# A nanobody against thymidine kinase

The nanobody covered a patch of an alphaproteobacterial thymidine kinase where strands, loops and a helical stretch met. Hydrophobic side chains on the strands lay close to charged ones on the loops and helix.

Target sequence: MRGSLEVIAGPMFAGKTSALLKKAREFKDEMVLIKPSFDTRYGICEIKTHDGVAAAAFNLSNTDEILASEAIGKAKAVFFDEIQFFTEPYFGGDIVACIKTLMDRGISIVCCGLDMNWKGEAFEIVSKLKAFADCNTMLKSRCAVCNEPAIYSHKRTGQGASIELGAEELYEPRCAKHFPYSPVYEAVNSSQDEEQGDLFDV

Starting nanobody: DVQLVESGGGLVQPGGSLRLSCAASESISNFLIMAWYRQGPGEQRELVAVISLDGLTGYADSVKGRFTISRDNAKNMVYLLMSNLRPEDTAVYYCNRLGADPWGQGTQVTVSS

Backbone model:
């Protein structure tokens, strides 16, 4: 039977990794958890959440390693953290095609990641996975300005790469009214020609 | 049920080495991930090292470069080679299927001068 795909998406600080880990624990030793490679390249590293939950994950560099792995081939489920990073320069090969192959082998997949970069532009990998996922879960955070539900990851500097590893301190969650690249922000602020306040008012 | 029996612990001086062994009562060839955990006095059990069926390894930051996990699936054995031991490594060490019940009795490692 073909495996299922679930995608858990949302901005930074939405609890995506905690949600992923809670699902992964239900599989106990019948699952494999994968993160993209980082500067320290060990095969398995700890994943920790802000609530203190920790688990082991494999750091893999390309799709060939995934498809050749006996451990992954015998797993009932494979979990991917930070799926938006499964592209150059952090990861080689077509992860979307790889996931489809694993699913055809009867392996269920759960991915989590950012659906948009700090400019509100969709990550292509996440969009492609959502298009054929059996379940899409969208998590929200709280806007740093007004505490309403937030779907955007605002970069305080307003500069730099669309993807930056380990830069959590550079970001905060924002709602549409308080996110400079949001269509709502433009519409609201274009109707207020004389005020020079903060990013949002309504 | 798979029984896991840890051995090889003991008293060792700082900077010393020990090799821990874990004997499984059944084949470990189908266990996707084997792990070593440790539990210090009054502490929670913590993950120390993991090894996948195909030999990928991972380590806690506190032991990287000092500990090496290995497995011999044919012999149903998992090993932890510990070098450059420190007093902070004092703990009961457990072999496990990545947090699955049941747990063995563990093997005590004591690092003191």
């Amino acid at each position: 039977m073909r495996g299922s795909l679930e995608v858990i998406a949302g901005p930074m600080f939405a609890g995506k990794t905690s949600a992923l880990l809670k699902k992964a624990r239900e599989f106990k030793d019948e699952m494999v958890l994968i993160k993209p490679s980082f500067d320290t390249r060990y095969g398995i590293c700890e994943i920790k959440t802000h609530d203190g939950v920790a688990a082991a994950a494999f750091n893999l560099s390309n799709t060939d390693e995934i498809l050749a792995s006996e451990a992954i081939g015998k797993a009932k489920a494979v979990f991917f953290d930070e799926i938006q990073f499964f592209t150059e320069p952090y990861f080689g090969g077509d992860i979307v095609a790889c996931i489809k192959t694993l699913m055809d082998r009867g392996i269920s997949i759960v991915c989590c990641g950012l659906d948009m970069n700090w400019k509100g532009e969709a990550f292509e990998i996440v969009s492609k996975l959502k298009a054929f996922a059996d379940c899409n879960t969208m998590l929200k955070s709280r806007c740093a300005v007004c505490n309403e539900p937030a779907i955007y990851s605002h970069k305080r500097t307003g500069q730099g790469a669309s993807i930056e590893l380990g830069a959590e301190e550079l970001y905060e969650p924002r709602c549409a009214k308080h996110f400079p690249y949001s269509p709502v922000y433009e519409a609201v602020n274009s109707s207020q020609d004389e005020e020079q306040g903060d990013l949002f008012d309504v | 049920d798979v029984q896991l029996v840890e051995s090889g612990g003991g008293l060792v001086q700082p900077g010393g080495s020990l090799r821990l062994s874990c004997a499984a009562s059944e084949s470990i060839s189908n266990f996707l991930i084997m792990a070593w955990y440790r539990q210090g006095p009054g502490e929670q059990r913590e993950l120390v090292a993991v090894i996948s069926l195909d030999g990928l390894t991972g380590y806690a930051d506190s032991v990287k470069g000092r500990f090496t996990i290995s497995r011999d699936n044919a012999k149903n054995m998992v090993y932890l080679l510990m070098s450059n031991l420190r007093p902070e490594d004092t703990a009961v060490y457990y072999c496990n299927r990545l947090g699955a019940d049941p747990w063995g009795q563990g093997t005590q490692v004591t690092v003191s001068s």

The structures were computed, and every effect on binding was a judgement drawn from how a predictive model rated the interface, with nothing measured. Numbering runs sequentially along each chain and follows no antibody scheme. All mutations were in the binder, within its three binding loops, CDR1 to CDR3.

## The contacts of the three loops

The first trial combined Arg97Tyr and Leu98Ile in CDR3. Arg97 had formed a salt bridge with target Asp29, while Leu98 only grazed target Ala56. Predicted affinity fell sharply, and the starting design remained the running best. The variant could not be placed reliably. Losing the charge pair was a plausible cause, though neither mutation was tested alone.

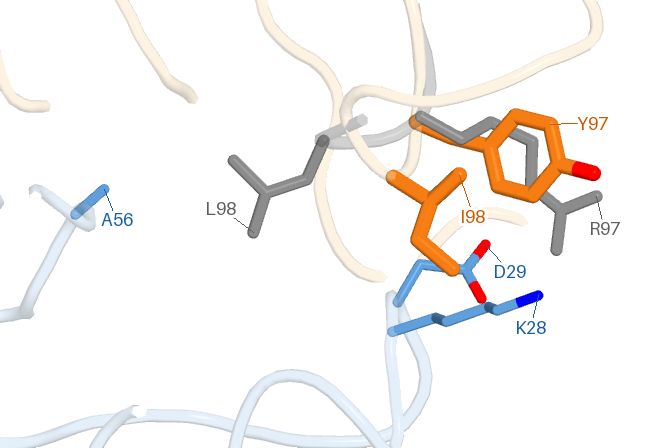
Arg97Tyr and Leu98Ile laid onto the earlier pose near target Lys28, Asp29 and Ala56, with old side chains gray, new ones orange and target residues blue. Only one of the repeated predictions is pictured each time, with dashes for its possible hydrogen bonds; only those that persist from model to model count as bonds in the text.

Leu32Ile and Thr57Ile came next. Leu32 had nestled against target Glu30, Ala71, Lys74 and Ala75, and Thr57 shared a backbone hydrogen bond with target Ile44. The pair was predicted to improve binding and was carried forward. Both isoleucines kept the same partners, so the contacts did not explain the gain.

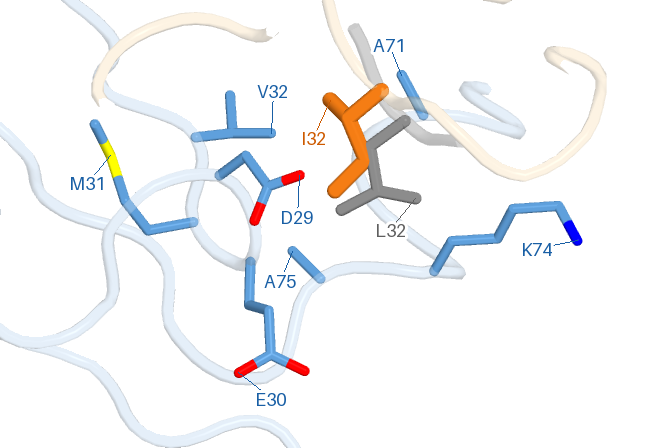
Leu32Ile among target Glu30, Ala71, Lys74 and Ala75.

The third trial made Leu53Pro and Ile57Phe. Leu53 had rested on target Glu70, Ala71 and Lys74, while Ile57 held the backbone bond to target Ile44. This variant ranked far lower, with no dependable binding geometry. Proline lacks leucine's reach and restricts the backbone, so it may have distorted CDR2, although the bulky phenylalanine could also have contributed.

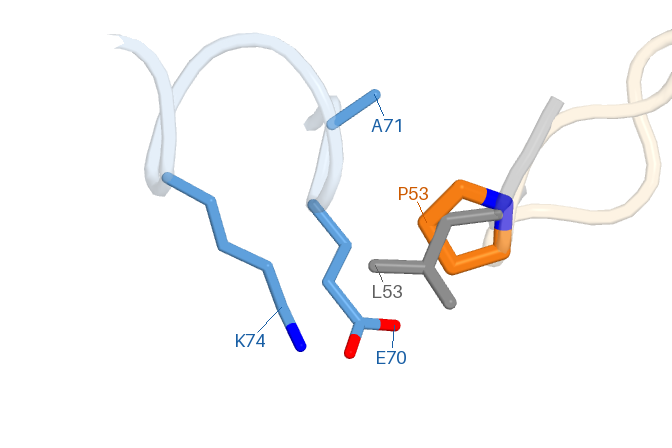
Leu53Pro beside target Glu70, Ala71 and Lys74.

## Around the target's Ile44 and Phe58

Ile32Leu was then paired with Leu56Ile. Ile32 had occupied the niche between target Glu30 and the helix, and Leu56 lay against target Tyr42, Ile44 and Phe58. The mutations were expected to reduce affinity greatly. The binder's placement became uncertain, leaving no contacts to interpret.

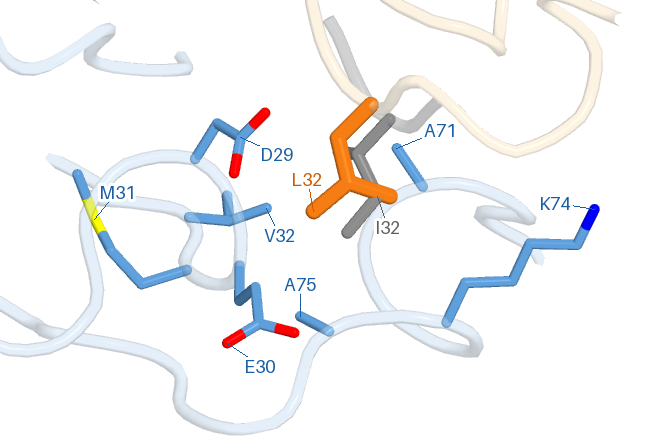
Ile32Leu with target Glu30, Ala71, Lys74 and Ala75.

The fifth trial replaced the same two residues, with the same partners, through Ile32Leu and Leu56Tyr. It ranked lower than the running best. Leu32 added target Met31, Tyr56 added target Gly43 and Leu60, and the pose shifted. Accommodating the ring may have cost more than the extra contacts returned.

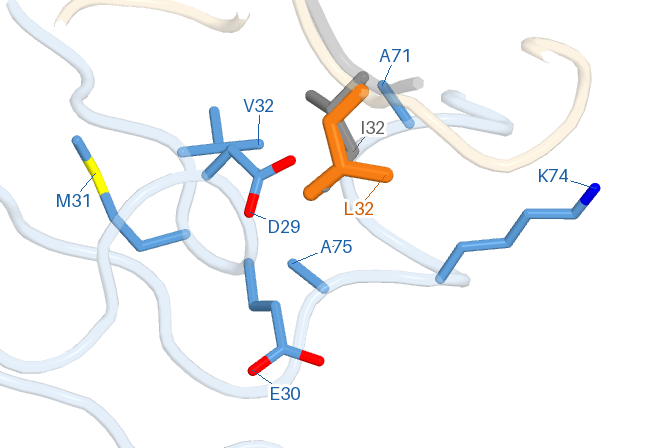
Ile32Leu near target Glu30, Met31 and Ala71.

Leu56Arg and Tyr59Phe followed. Leu56 still touched target Tyr42, Ile44 and Phe58, whereas Tyr59 scarcely reached target Ile44. Predicted affinity rose, and both mutations entered the running best.

Arg56 lay along target Gly43, Ile44, Phe58 and Leu60 and hydrogen-bonded to the backbone of target Asn59. Binder Phe59, Ile57 and Lys64 gathered on target Tyr42, and Ile57 gained a backbone bond to target Gly43, though binder Asp54 stopped leaning on target Glu70. Arginine probably suited the site because its long stem can cover hydrophobic surface while its tip donates hydrogen bonds, but this trial could not divide the credit.

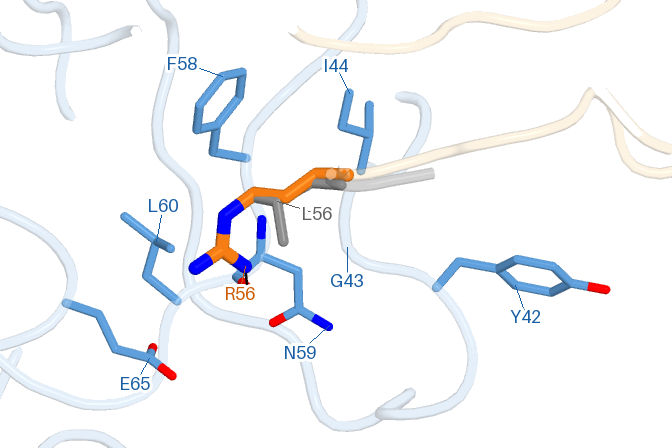
Leu56Arg amid target Gly43, Ile44, Phe58, Asn59 and Leu60.

Ile33Ser, on its own, shortened a CDR1 side chain that had pressed against target Phe58. It was predicted to be helpful and was kept. Ser33 made only a glancing contact with the ring, and binder Ile57 lost its contact with target Tyr42. These losses did not account for the gain; perhaps the smaller residue relieved crowding.

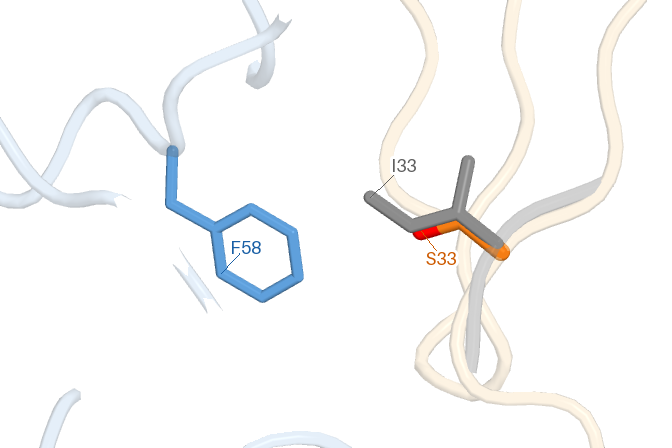
Ile33Ser next to target Phe58.

## The CDR1 niche and the CDR2 face

Ile32Val removed a single carbon from a side chain that now touched target Glu30, Lys74 and Ala75. Predicted affinity dropped steeply. The valine contacted target Ala71 and Lys74 but missed Glu30 and Ala75. It was probably too short to span the niche, and the easing of a like-charge approach between binder Asp54 and target Glu70 did not compensate.

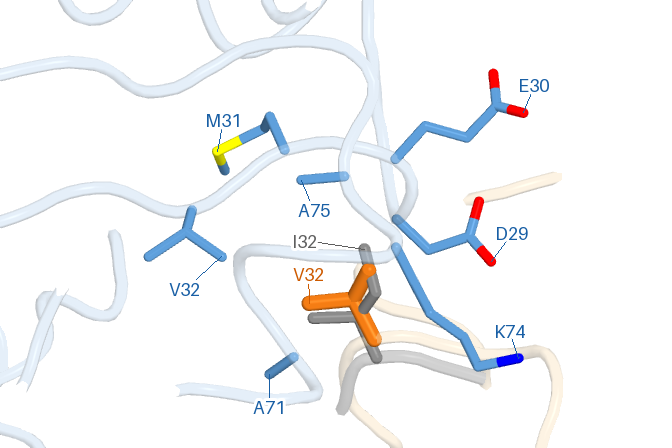
Ile32Val among target Glu30, Ala71, Lys74 and Ala75.

The ninth trial joined Ile32Leu, in that same niche, to Val50Ile, where the valine had touched target Ile44. Together they were predicted to impair binding severely. Leu32 added target Met31 and Ala71, and Ile50 added target Ala56. Wider contact evidently did not guarantee a better fit, and the cause remained unclear.

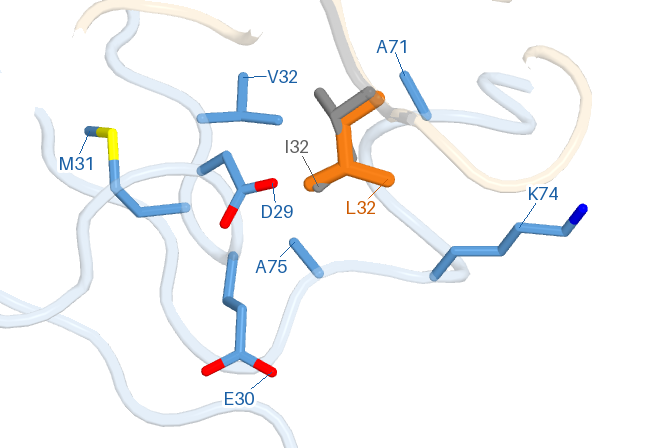
Ile32Leu beside target Met31, Ala71 and Ala75.

Arg56Ile exchanged the residue that had stretched from target Gly43 and Ile44 to Phe58 and Leu60 and bonded to the Asn59 backbone. The design ranked far below the running best. Ile56 picked up target Tyr42 but reached neither Leu60 nor Asn59. Binder Phe59 and Lys64 also left Tyr42, and binder Ile57 lost its bond to target Gly43. Arginine's length and polar tip therefore seemed to help seat the whole loop.

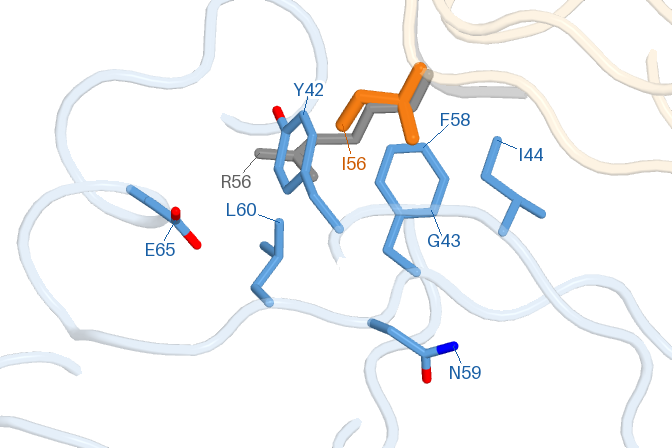
Arg56Ile with target Tyr42, Ile44, Phe58, Asn59 and Leu60.

Asn30Ile and Phe59Ile were tried together. Asn30 had hydrogen-bonded to target Lys74, and Phe59 had leaned on target Tyr42. The combination was predicted to be very harmful and yielded no trustworthy pose. Isoleucine offers neither a polar side chain nor an aromatic face, so either loss could have mattered.

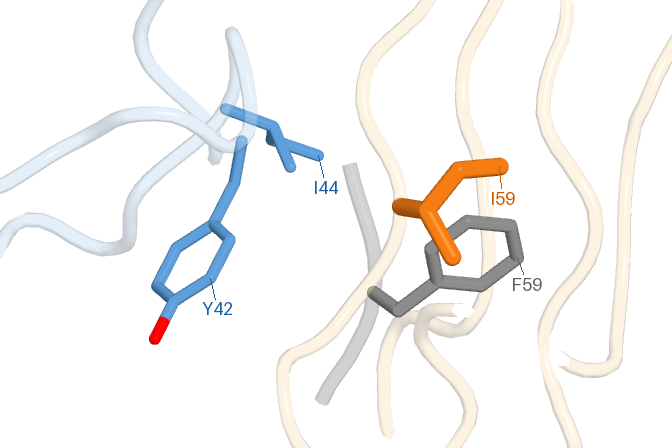
Phe59Ile near target Tyr42 and Ile44.

Ile32Leu and Ile57Thr restored two starting residues. Ile32 had met target Glu30, Lys74 and Ala75, and Ile57 had paired with the backbone of target Gly43 and Ile44. Predicted affinity fell, mirroring the second trial. Thr57 preserved the pairing, Leu32 again added target Met31 and Ala71, and binder Asp54 no longer sat close to the like charge of target Glu70. With no favorable contact lost, side-chain shape was a possible explanation.

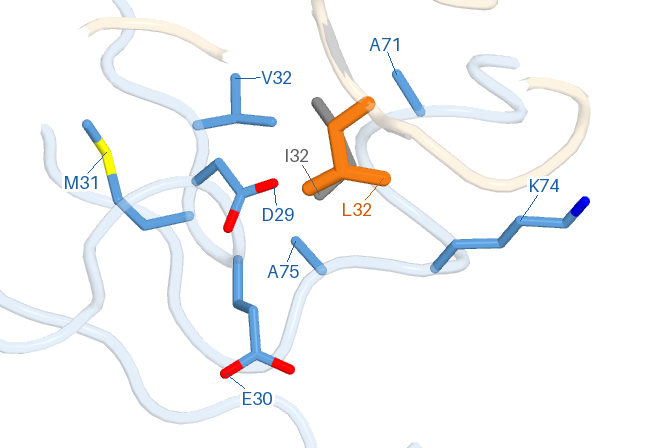
Ile32Leu amid target Glu30, Met31, Lys74 and Ala75.

Leu53Phe and Arg56Tyr put rings where Leu53 had met target Glu70, Ala71 and Lys74 and where Arg56 had crossed target Ile44, Phe58 and Leu60. This was expected to reduce affinity substantially, and no arrangement of the complex was convincing. Added bulk or the missing arginine tip may have been responsible.

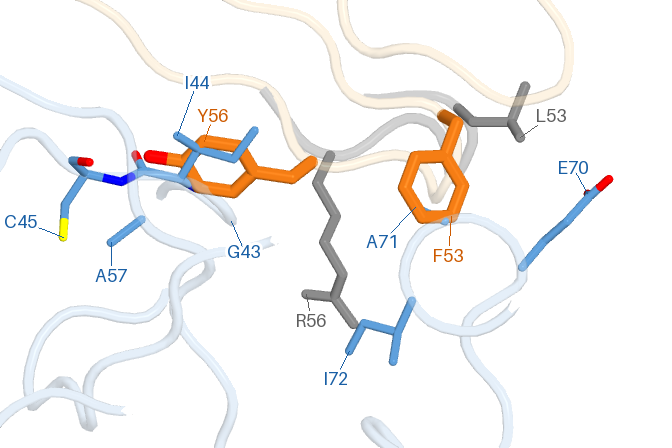
Leu53Phe and Arg56Tyr laid onto the earlier pose near target Gly43, Ile44, Glu70 and Ala71.

## The CDR3 rim and the central contacts

Gly99Asn and Asp101Ser altered two CDR3 residues that had lacked any persistent target contact. The pair was expected to enhance affinity and joined the running best. Asn99 touched target Lys28, while Ser101 still had no regular partner.

Elsewhere, binder Arg56 gained a salt bridge to target Glu65, binder Ile32 reached target Val32, and binder Leu98 settled on target Ala56. Binder Asn30 lost its bond to target Lys74, and the like-charge approach at binder Asp54 disappeared. The new contacts may have helped, as might removing a negative charge from a loop facing target Asp29, but neither mutation was isolated.

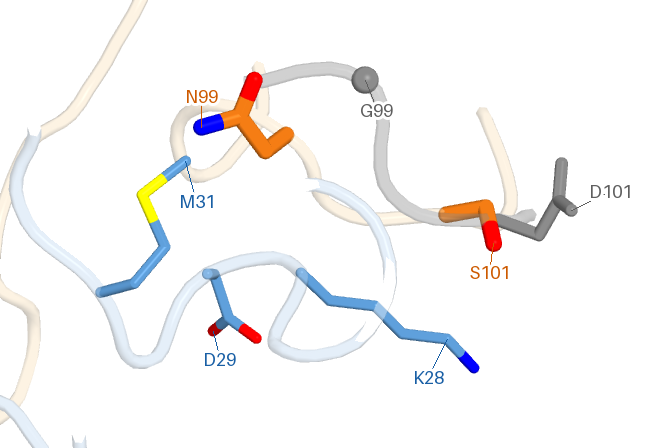
Gly99Asn and Asp101Ser with target Lys28, Asp29 and Met31.

Ile32Leu was next combined with Arg56Leu. Ile32 had touched target Glu30, Val32, Lys74 and Ala75, while Arg56 had covered the Phe58 patch and bonded to target Asn59 and Glu65. The variant ranked much lower. Leu32 traded target Val32 for Met31 and Ala71, and Leu56 gained target Tyr42 but lost Leu60 and the polar bonds. Neighboring binder contacts with target Tyr42 and Gly43 vanished just as with Arg56Ile, suggesting that the missing arginine contributed.

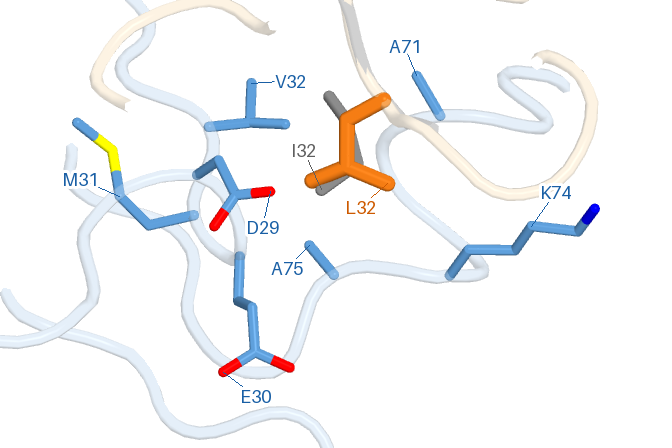
Ile32Leu among target Glu30, Met31, Val32 and Ala71.

## The interface as a whole

The overall best design carried Leu32Ile, Ile33Ser, Leu56Arg, Thr57Ile, Tyr59Phe, Gly99Asn and Asp101Ser. It ranked far higher than the start, and its interface was modelled with confidence.

Final nanobody: DVQLVESGGGLVQPGGSLRLSCAASESISNFISMAWYRQGPGEQRELVAVISLDGRIGFADSVKGRFTISRDNAKNMVYLLMSNLRPEDTAVYYCNRLNASPWGQGTQVTVSS

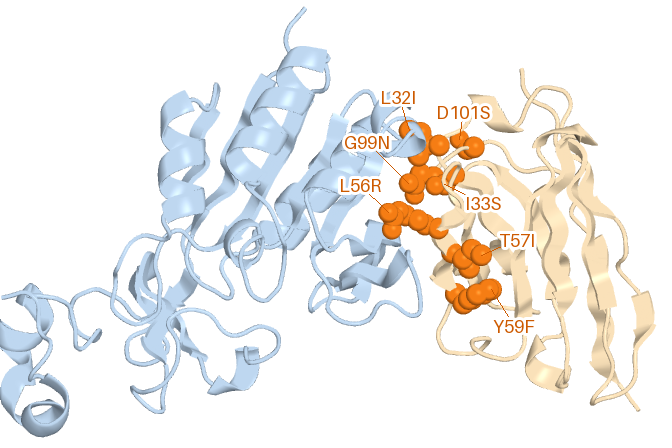
The final complex, with the target pale blue, the binder pale orange and side chains that differ from the start as orange spheres.

The predictions most clearly favored arginine at binder position 56, lying across target Ile44, Phe58 and Leu60 while bonding to Asn59 and Glu65, and isoleucine at 32, spanning the niche between target Glu30 and the helix. They also preferred serine to isoleucine at 33. Single mutations supported each of these choices.

Evidence from paired mutations was less direct. It favored binder Leu53 against the helix, Val50 on target Ile44, Ile57 pairing with the target backbone and Phe59 on target Tyr42. In CDR3 it favored Arg97 opposite target Asp29, with neutral polar residues at 99 and 101.

The predictions argued against valine at 32 and against replacing Arg56 with an aliphatic or aromatic residue. Every variant that restored Leu32, or put proline or phenylalanine at 53, also ranked lower, although each carried a second mutation. Overall, this surface appeared to reward side-chain shape and well-placed polar groups more than added hydrophobic bulk.